Q: How does a small protein hold on to a site that mixes greasy patches with positive charge? The target is a DUF2384 domain-containing protein from Gemmatimonadota, and the binder is a 66-residue minibinder.

Target sequence: MIGQIAKPRKQAMGGIETAEALGGAAVLGKEVESEIDFVHLVQQGLPASAIDRLVDLGDLSPAELDEIIPRRTVSHARGRSRLSSELSDRVARAAGTIAFAHEVFGERVKANRWLRRSNRVLDDATPLSLLRSGSGAQLVETILTRIAYGVYS

Starting binder: GDEEKIEAFAKHLSKFIEENGKKFTAEELEQYADFLIYKLDLDENPELLERAKKIAKEYIEEFMSR

Predicted starting complex, target first:
Amino acid sequence: MIGQIAKPRKQAMGGIETAEALGGAAVLGKEVESEIDFVHLVQQGLPASAIDRLVDLGDLSPAELDEIIPRRTVSHARGRSRLSSELSDRVARAAGTIAFAHEVFGERVKANRWLRRSNRVLDDATPLSLLRSGSGAQLVETILTRIAYGVYS
Amino acid sequence: GDEEKIEAFAKHLSKFIEENGKKFTAEELEQYADFLIYKLDLDENPELLERAKKIAKEYIEEFMSR
């Protein structure tokens, strides 16, 4: 067998793809055309409606959202026009990871079920609960990256 | 039906491990098996979920013992 070009492998979502998962310019108020654009937007603060986009992306119940972002934090954020830089980073990170799961599974329903089940290599935590922290999200993305490698190998 | 899903799972996983298993750790193979469980909706029935996990454990352990 000579000369087949290897197909591109799926990778974790970048800022441009995460911005689209959050609803794009219609929600974010700005076109995100580069990775640095997204960095600046997160530093400036995402619109408070970005929390609603995260909820829609994962079909999250209030209790499930609480596992990622504490309920009091969500309540205070919804009373404002923009999220803090810190909360924006958490929303962006969680949304990016959920959207990546959707891409790896090729659809949202089975991916969202996978996110909710205890996982032995995560010490029986659910992938969804790990999205509360940066290291947790990174671990979930690593698992998804290796699954994607198997799917597209 | 349910038995057809289990058979499809076992067949696909066995073939994947034989063809690709050396590229993955045991834990990574377990995660791929979990992925297949969700792709085939075996997770919707607790008994099927446990059967599929047992099959995966047995196949992965057999491969790793070679």
């Amino acid at each position: 067998m000579i000369g087949q070009i290897a197909k591109p492998r799926k990778q974790a979502m970048g800022g441009i793809e995460t911005a689209e998962a959050l609803g794009g310019a219609a929600v974010l108020g700005k076109e995100v055309e580069s990775e640095i654009d997204f960095v600046h937007l997160v530093q400036q603060g995402l619109p408070a409606s970005a929390i609603d986009r995260l909820v829609d992306l994962g079909d999250l119940s209030p209790a499930e959202l609480d596992e990622i972002i504490p309920r009091r934090t969500v309540s205070h954020a919804r009373g404002r026009s923009r999220l803090s830089s810190e909360l924006s980073d958490r929303v962006a990170r969680a949304a990016g990871t959920i959207a990546f799961a959707h891409e790896v599974f090729g659809e949202r329903v089975k991916a969202n079920r996978w996110l909710r089940r205890s996982n032995r290599v995560l010490d029986d935590a659910t992938p969804l609960s790990l999205l509360r922290s940066g290291s947790g999200a990174q671990l979930v993305e690593t698992i998804l990256t290796r699954i994607a490698y198997g799917v597209y190998s | 039906g349910d038995e057809e899903k289990i058979e499809a799972f076992a067949k696909h996983l066995s073939k994947f491990i034989e063809e690709n298993g050396k590229k993955f750790t045991a834990e990574e193979l377990e995660q791929y098996a979990d992925f297949l469980i969700y792709k085939l909706d075996l997770d919707e029935n607790p008994e099927l979920l446990e059967r599929a996990k047992k099959i995966a454990k047995e196949y992965i352990e057999e491969f790793m013992s070679r």

A: It has to cover nonpolar residues such as the target's Phe105, Trp114, Ile147 and Val151 while accommodating Lys110, Arg113, Arg117, Arg120 and Arg146. The starting binder does so mainly with its second helix and the loop that follows. Every structure and outcome here is a model's prediction, and none is an experimental measurement.

Q: Each round mutates the reference, meaning the best design so far. What does D34L do? The binder's Asp34, in helix 2, only grazes the target's Asn119.

A: It ranks better and becomes the reference. Leu34 also just grazes Asn119, so the contacts don't explain the gain. Leucine's greater preference for helices may contribute.

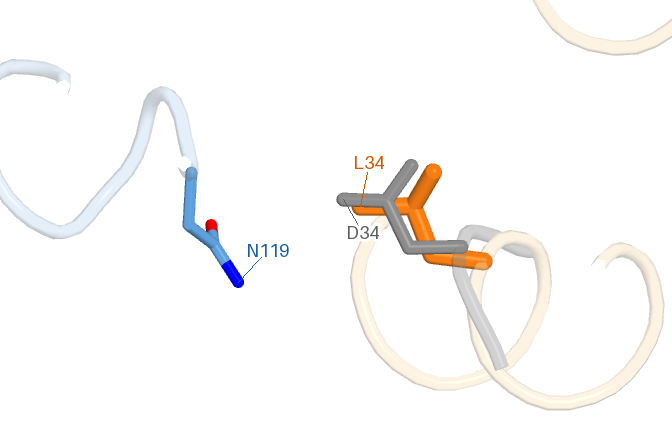
D34L beside the target's Asn119, with the old side chain in gray, the new one in orange and target residues in blue. In every panel, a dashed line is a polar contact in that particular model; the text follows the consensus of the predictions, so the two can differ.

Q: And E27Y? Glu27, early in helix 2, rests against the target's Val121.

A: Predicted binding is greatly reduced. Tyr27 reaches the target's Asp124, Ala125, Leu130 and Ile143, with a hydrogen bond to the Ala125 backbone. But the binder shifts, pulling its Phe24 off Tyr149 and Gly150 and its Glu28 out of packing with Arg146. The ring's new contacts seem to cost more valuable ones.

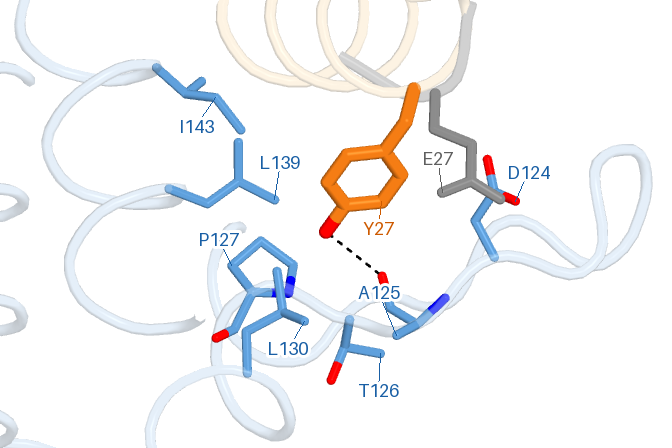
E27Y near the target's Asp124, Ala125, Leu130 and Ile143, with the old binder overlaid on the new pose.

Q: What about Y59L, in helix 3, where Tyr59 has no lasting contact with the target?

A: Predicted binding is essentially unchanged, and the reference keeps Tyr59. Leucine makes no stable contact either, which probably explains the indifference.

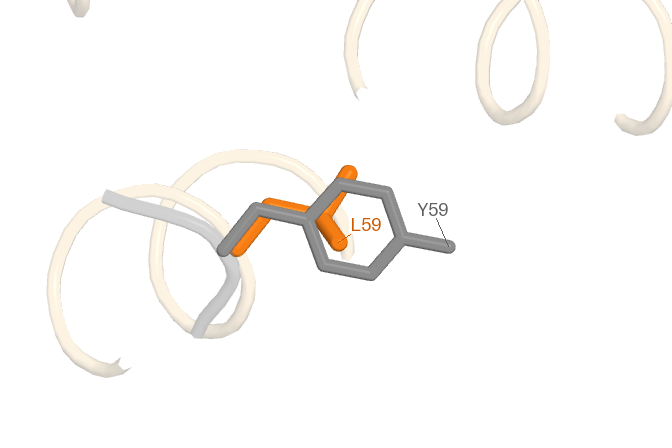
Y59L, with no target residue near enough to draw.

Q: Leu49, also in helix 3, likewise lacks a steady partner on the target. How does L49F fare?

A: It outperforms the reference in silico and is carried forward alongside D34L. Phe49 lies against the target's Arg117, plausibly because an aromatic face suits arginine's flat, charged end. The binder's His12, Leu34 and Phe35 also gain contact with Ile2, Trp114 and Ile5, respectively, so the benefit may be spread across the interface.

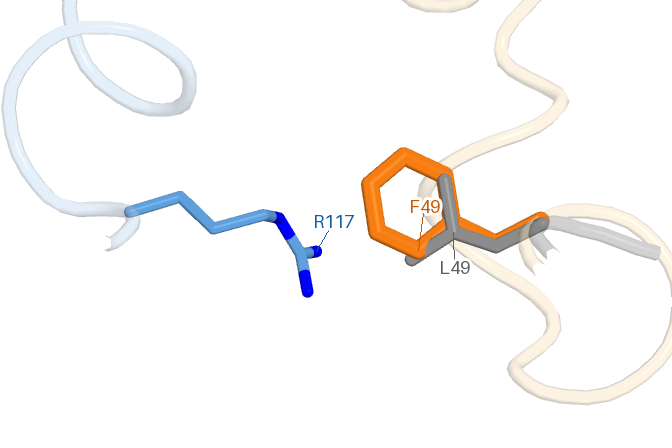
L49F beside the target's Arg117.

Q: Tyr38, in helix 2, sits among the target's Phe105, Arg113, Trp114 and Arg117, and hydrogen-bonds to Arg117. What happens with Y38V?

A: It ranks about level, so Tyr38 stays. Valine still touches Phe105 and Trp114, adds Lys110, and hydrogen-bonds to Arg113 through its backbone. The binder's Asp43 also settles against Arg113 and Arg117. A small nonpolar side chain apparently preserves enough of the packing.

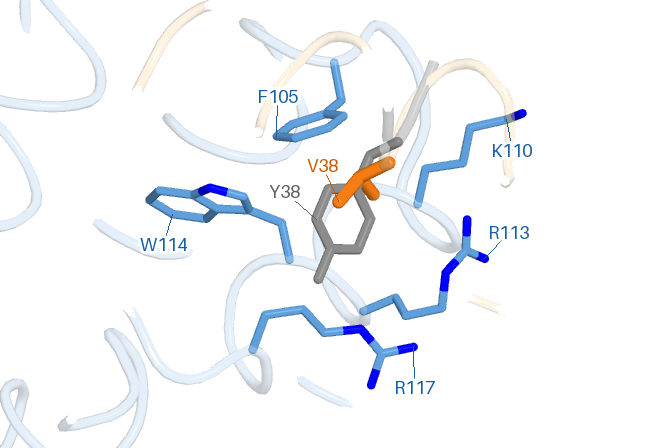
Y38V among the target's Phe105, Lys110, Arg113, Trp114 and Arg117.

Q: Gln31, in the same helix, hydrogen-bonds to the target's Asn119 and leans on Val121 and Ile143. What of Q31N?

A: Predicted affinity is much lower. Asn31 keeps both nonpolar contacts but loses the bond to Asn119, probably because it is one carbon shorter. Further along, the binder's Leu34 leaves Trp114, and its Tyr38 loses the Phe105 contact and the Arg117 hydrogen bond.

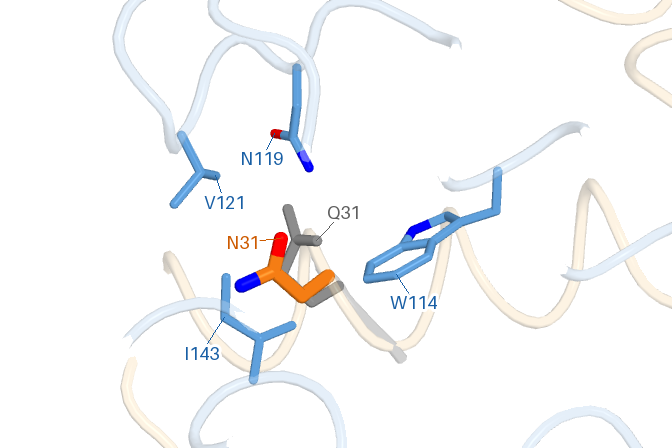
Q31N with the target's Trp114, Asn119, Val121 and Ile143.

Q: How about F49K, replacing the ring that lies on the target's Arg117?

A: That ranks far worse. Lys49 puts a positive charge close to Arg117, and the binder's Tyr38 and Asp43 both lose their hydrogen bonds to that arginine. Repulsion, together with loss of the ring, is the likely cause.

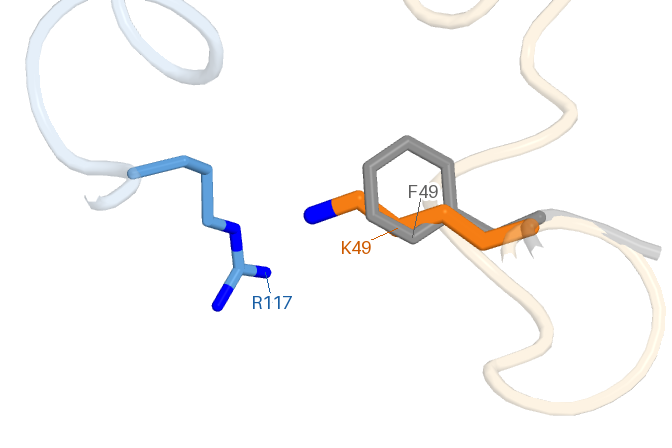
F49K next to the target's Arg117.

Q: Glu28, in helix 2, lies along the target's Arg146 and forms a salt bridge with it. What does E28W do?

A: It underperforms in silico by a wide margin. Tryptophan still touches Arg146 but cannot pair with its charge. The binder's Lys23 also lets go of Arg146 and Tyr149, and its Phe24 leaves Gly150. The glutamate seems to secure this whole corner.

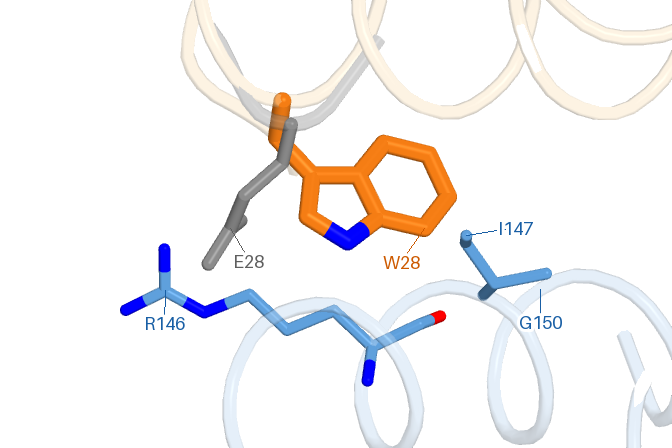
E28W near the target's Arg146, Ile147 and Gly150.

Q: What if Tyr38, nestled among the target's Phe105, Arg113, Trp114 and Arg117, is mutated by Y38R?

A: The mutation is predicted to weaken binding sharply. No reliable pose emerges, so its contacts can't be read. A positive charge is probably unwelcome so near the target's Lys110, Arg113 and Arg117.

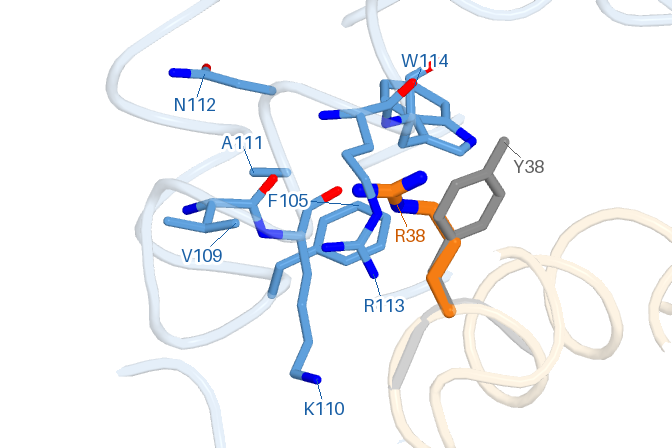
Y38R overlaid on the earlier pose, near the target's Phe105, Lys110, Arg113 and Trp114.

Q: And E30R? Glu30, in helix 2, makes a salt bridge with the target's Arg120.

A: Predicted binding is much reduced, and the binder's placement becomes uncertain. Reversing the charge presumably turns attraction to Arg120 into repulsion.

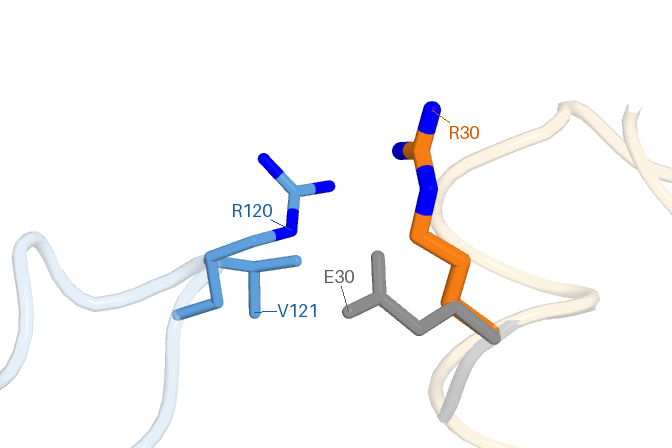
E30R overlaid on the earlier pose, beside the target's Arg120 and Val121.

Q: Asp43, in the loop after helix 2, pairs with the charge of the target's Arg113, and its backbone hydrogen-bonds to Arg117. How does D43N do?

A: It ranks far below the reference, with no dependable binding arrangement. Asparagine is nearly the same size as aspartate but neutral, which suggests that the negative charge is what matters here.

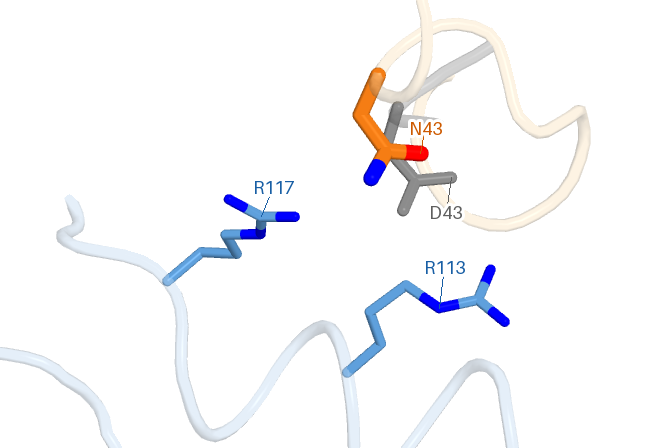
D43N with the target's Arg113 and Arg117.

Q: What does Y38Q make of Tyr38's place against the target's Phe105, Arg113, Trp114 and Arg117?

A: Predicted affinity is far lower. Gln38 touches Trp114 and hydrogen-bonds to Arg117 and the Lys110 backbone, but no longer packs against Phe105. The binder's Leu34 also comes off Trp114. Since valine is tolerated while glutamine and arginine are not, nonpolar packing appears more important here than hydrogen bonding.

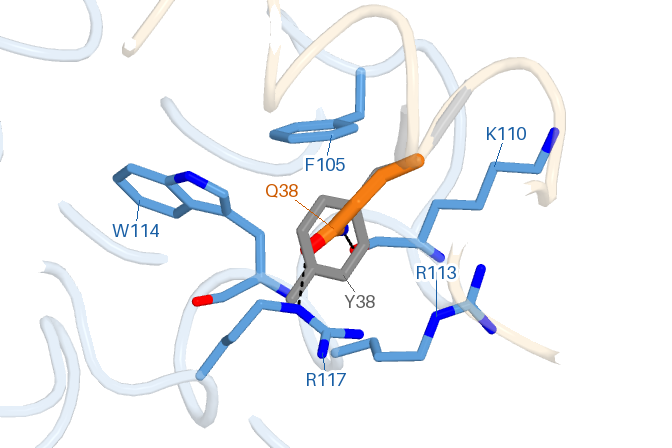
Y38Q among the target's Phe105, Lys110, Arg113, Trp114 and Arg117.

Q: Lys23, in helix 1, rests on the target's Tyr149 and hydrogen-bonds through its backbone to Arg146. What about K23Y?

A: It falls far behind in silico. The backbone bond survives, but the Tyr149 contact goes, and the binder's Tyr38 and Glu44 lose packing against Phe105 and Arg113, respectively. Lysine's flexible chain may fit along Tyr149 where a rigid ring cannot.

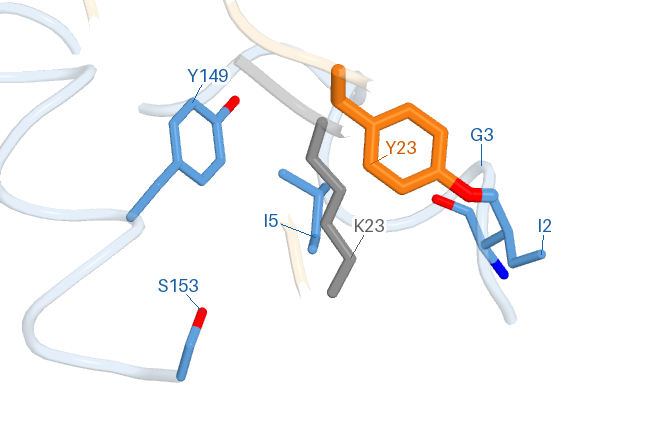
K23Y near the target's Ile2, Ile5, Tyr149 and Ser153.

Q: What comes of E28D, which shortens the glutamate that is paired with and packed against the target's Arg146?

A: It ranks much worse. Asp28 keeps both the packing and the salt bridge, yet the binder's Lys23 loses Arg146 and Tyr149, as it does with tryptophan, and its Leu36 leaves Ile2. Charge alone seems insufficient, and glutamate's length may set the spacing its neighbors need.

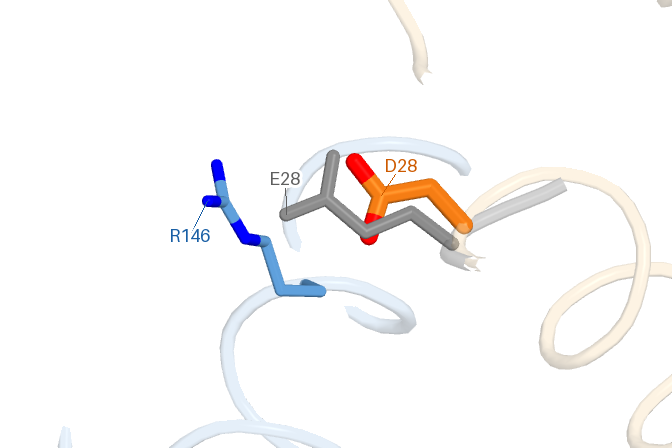
E28D beside the target's Arg146.

Q: Phe16, in helix 1, covers the target's Gly150. How does F16K turn out?

A: Predicted binding is reduced, though less severely than with E28D. Lys16 hydrogen-bonds to the backbone of Gly150 and Ser153, while the binder's Lys23 leaves Tyr149 and its Leu34 leaves Trp114. Glycine exposes a flat patch that a ring probably covers better than a charged chain.

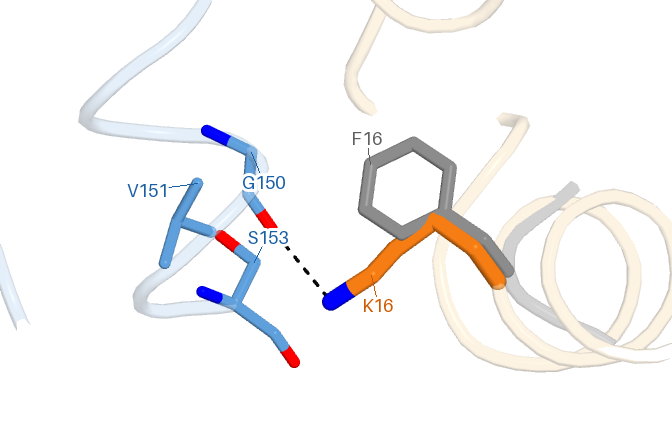
F16K near the target's Gly150, Val151 and Ser153.

Q: And E28K, in place of the glutamate that bridges to the target's Arg146?

A: It is predicted to weaken binding greatly, and no trustworthy pose is found. Lysine would set a like charge against Arg146, and, as with the other replacements, glutamate's combination of reach and negative charge is gone.

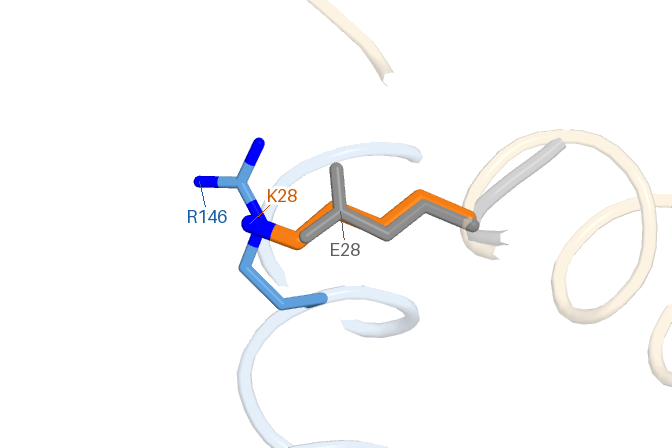
E28K overlaid on the earlier pose, beside the target's Arg146.

Q: What does Q31Y do, where Gln31 bonds to the target's Asn119 and touches Val121 and Ile143?

A: It underperforms heavily in silico, leaving the pose unresolved. Tyrosine may be too bulky for a spot where asparagine seems too short, which points to a need for glutamine's particular reach.

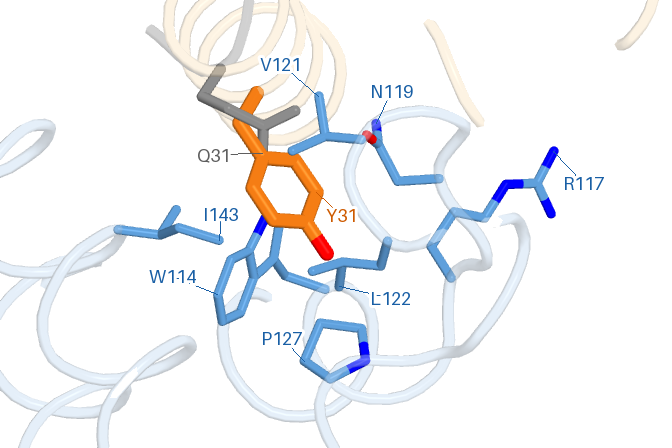
Q31Y near the target's Trp114, Asn119, Val121 and Ile143.

Q: Ala8, in helix 1, just brushes the target's Ile2. What about A8K?

A: Predicted binding is about the same, and Ala8 stays. Lysine finds no consistent partner on the target, so this peripheral position probably contributes little.

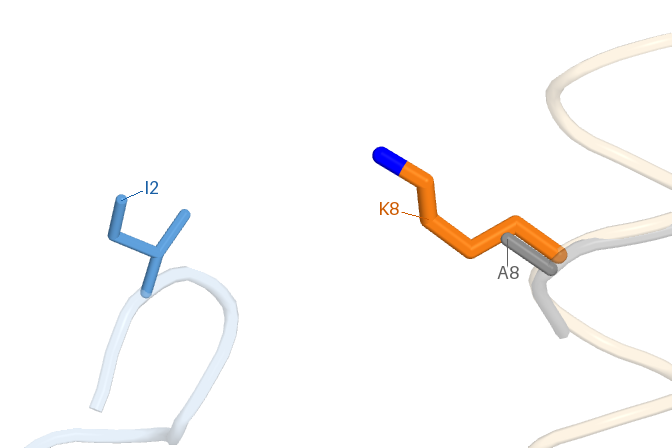
A8K near the target's Ile2.

Q: Which design is best overall?

A: The one carrying D34L and L49F. It ranks far better than the start, and its interface is predicted with confidence.

Final binder: GDEEKIEAFAKHLSKFIEENGKKFTAEELEQYALFLIYKLDLDENPELFERAKKIAKEYIEEFMSR

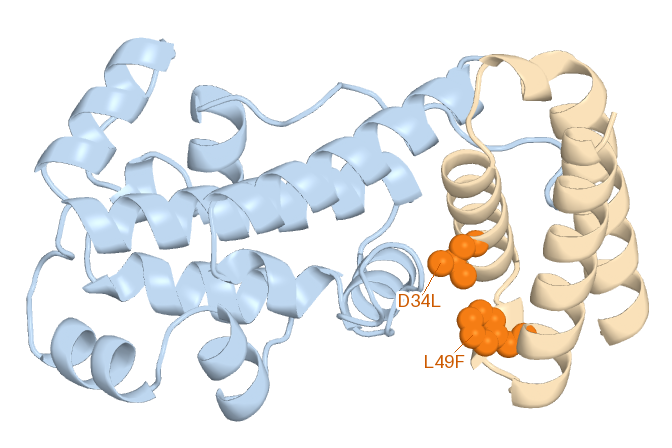
The whole final complex, with the target in pale blue, the binder in pale orange and the side chains that differ from the start as orange spheres.

Q: So what does this target want from a binder?

A: The predictions favor a nonpolar center flanked by acids. In the center, the binder's Phe35 meets the target's Val104, Phe105, Ile147 and Val151, and its Tyr32 meets Gly150 and Val151, though neither is varied here. Leu34 lies on Trp114, and position 38 does best with tyrosine or valine against Phe105 and Trp114. Phenylalanine is favored at 16, over Gly150, and at 49, against Arg117.

Around that center, the predictions favor Glu28 for the target's Arg146, Glu30 for Arg120 and Asp43 for Arg113, with the binder's Asp41 and Glu44 adding salt bridges. Gln31 supplies the reach to Asn119, and Lys23 fits along Tyr149. Positions 8 and 59 tolerate the changes tried.

They disfavor positive charges facing the target's arginines, removing the charge at 43, shortening the side chain at 28 or 31, glutamine at 38, and bulky rings at 23, 27, 28 or 31. A new contact seems to help only when the existing ones can stay in place.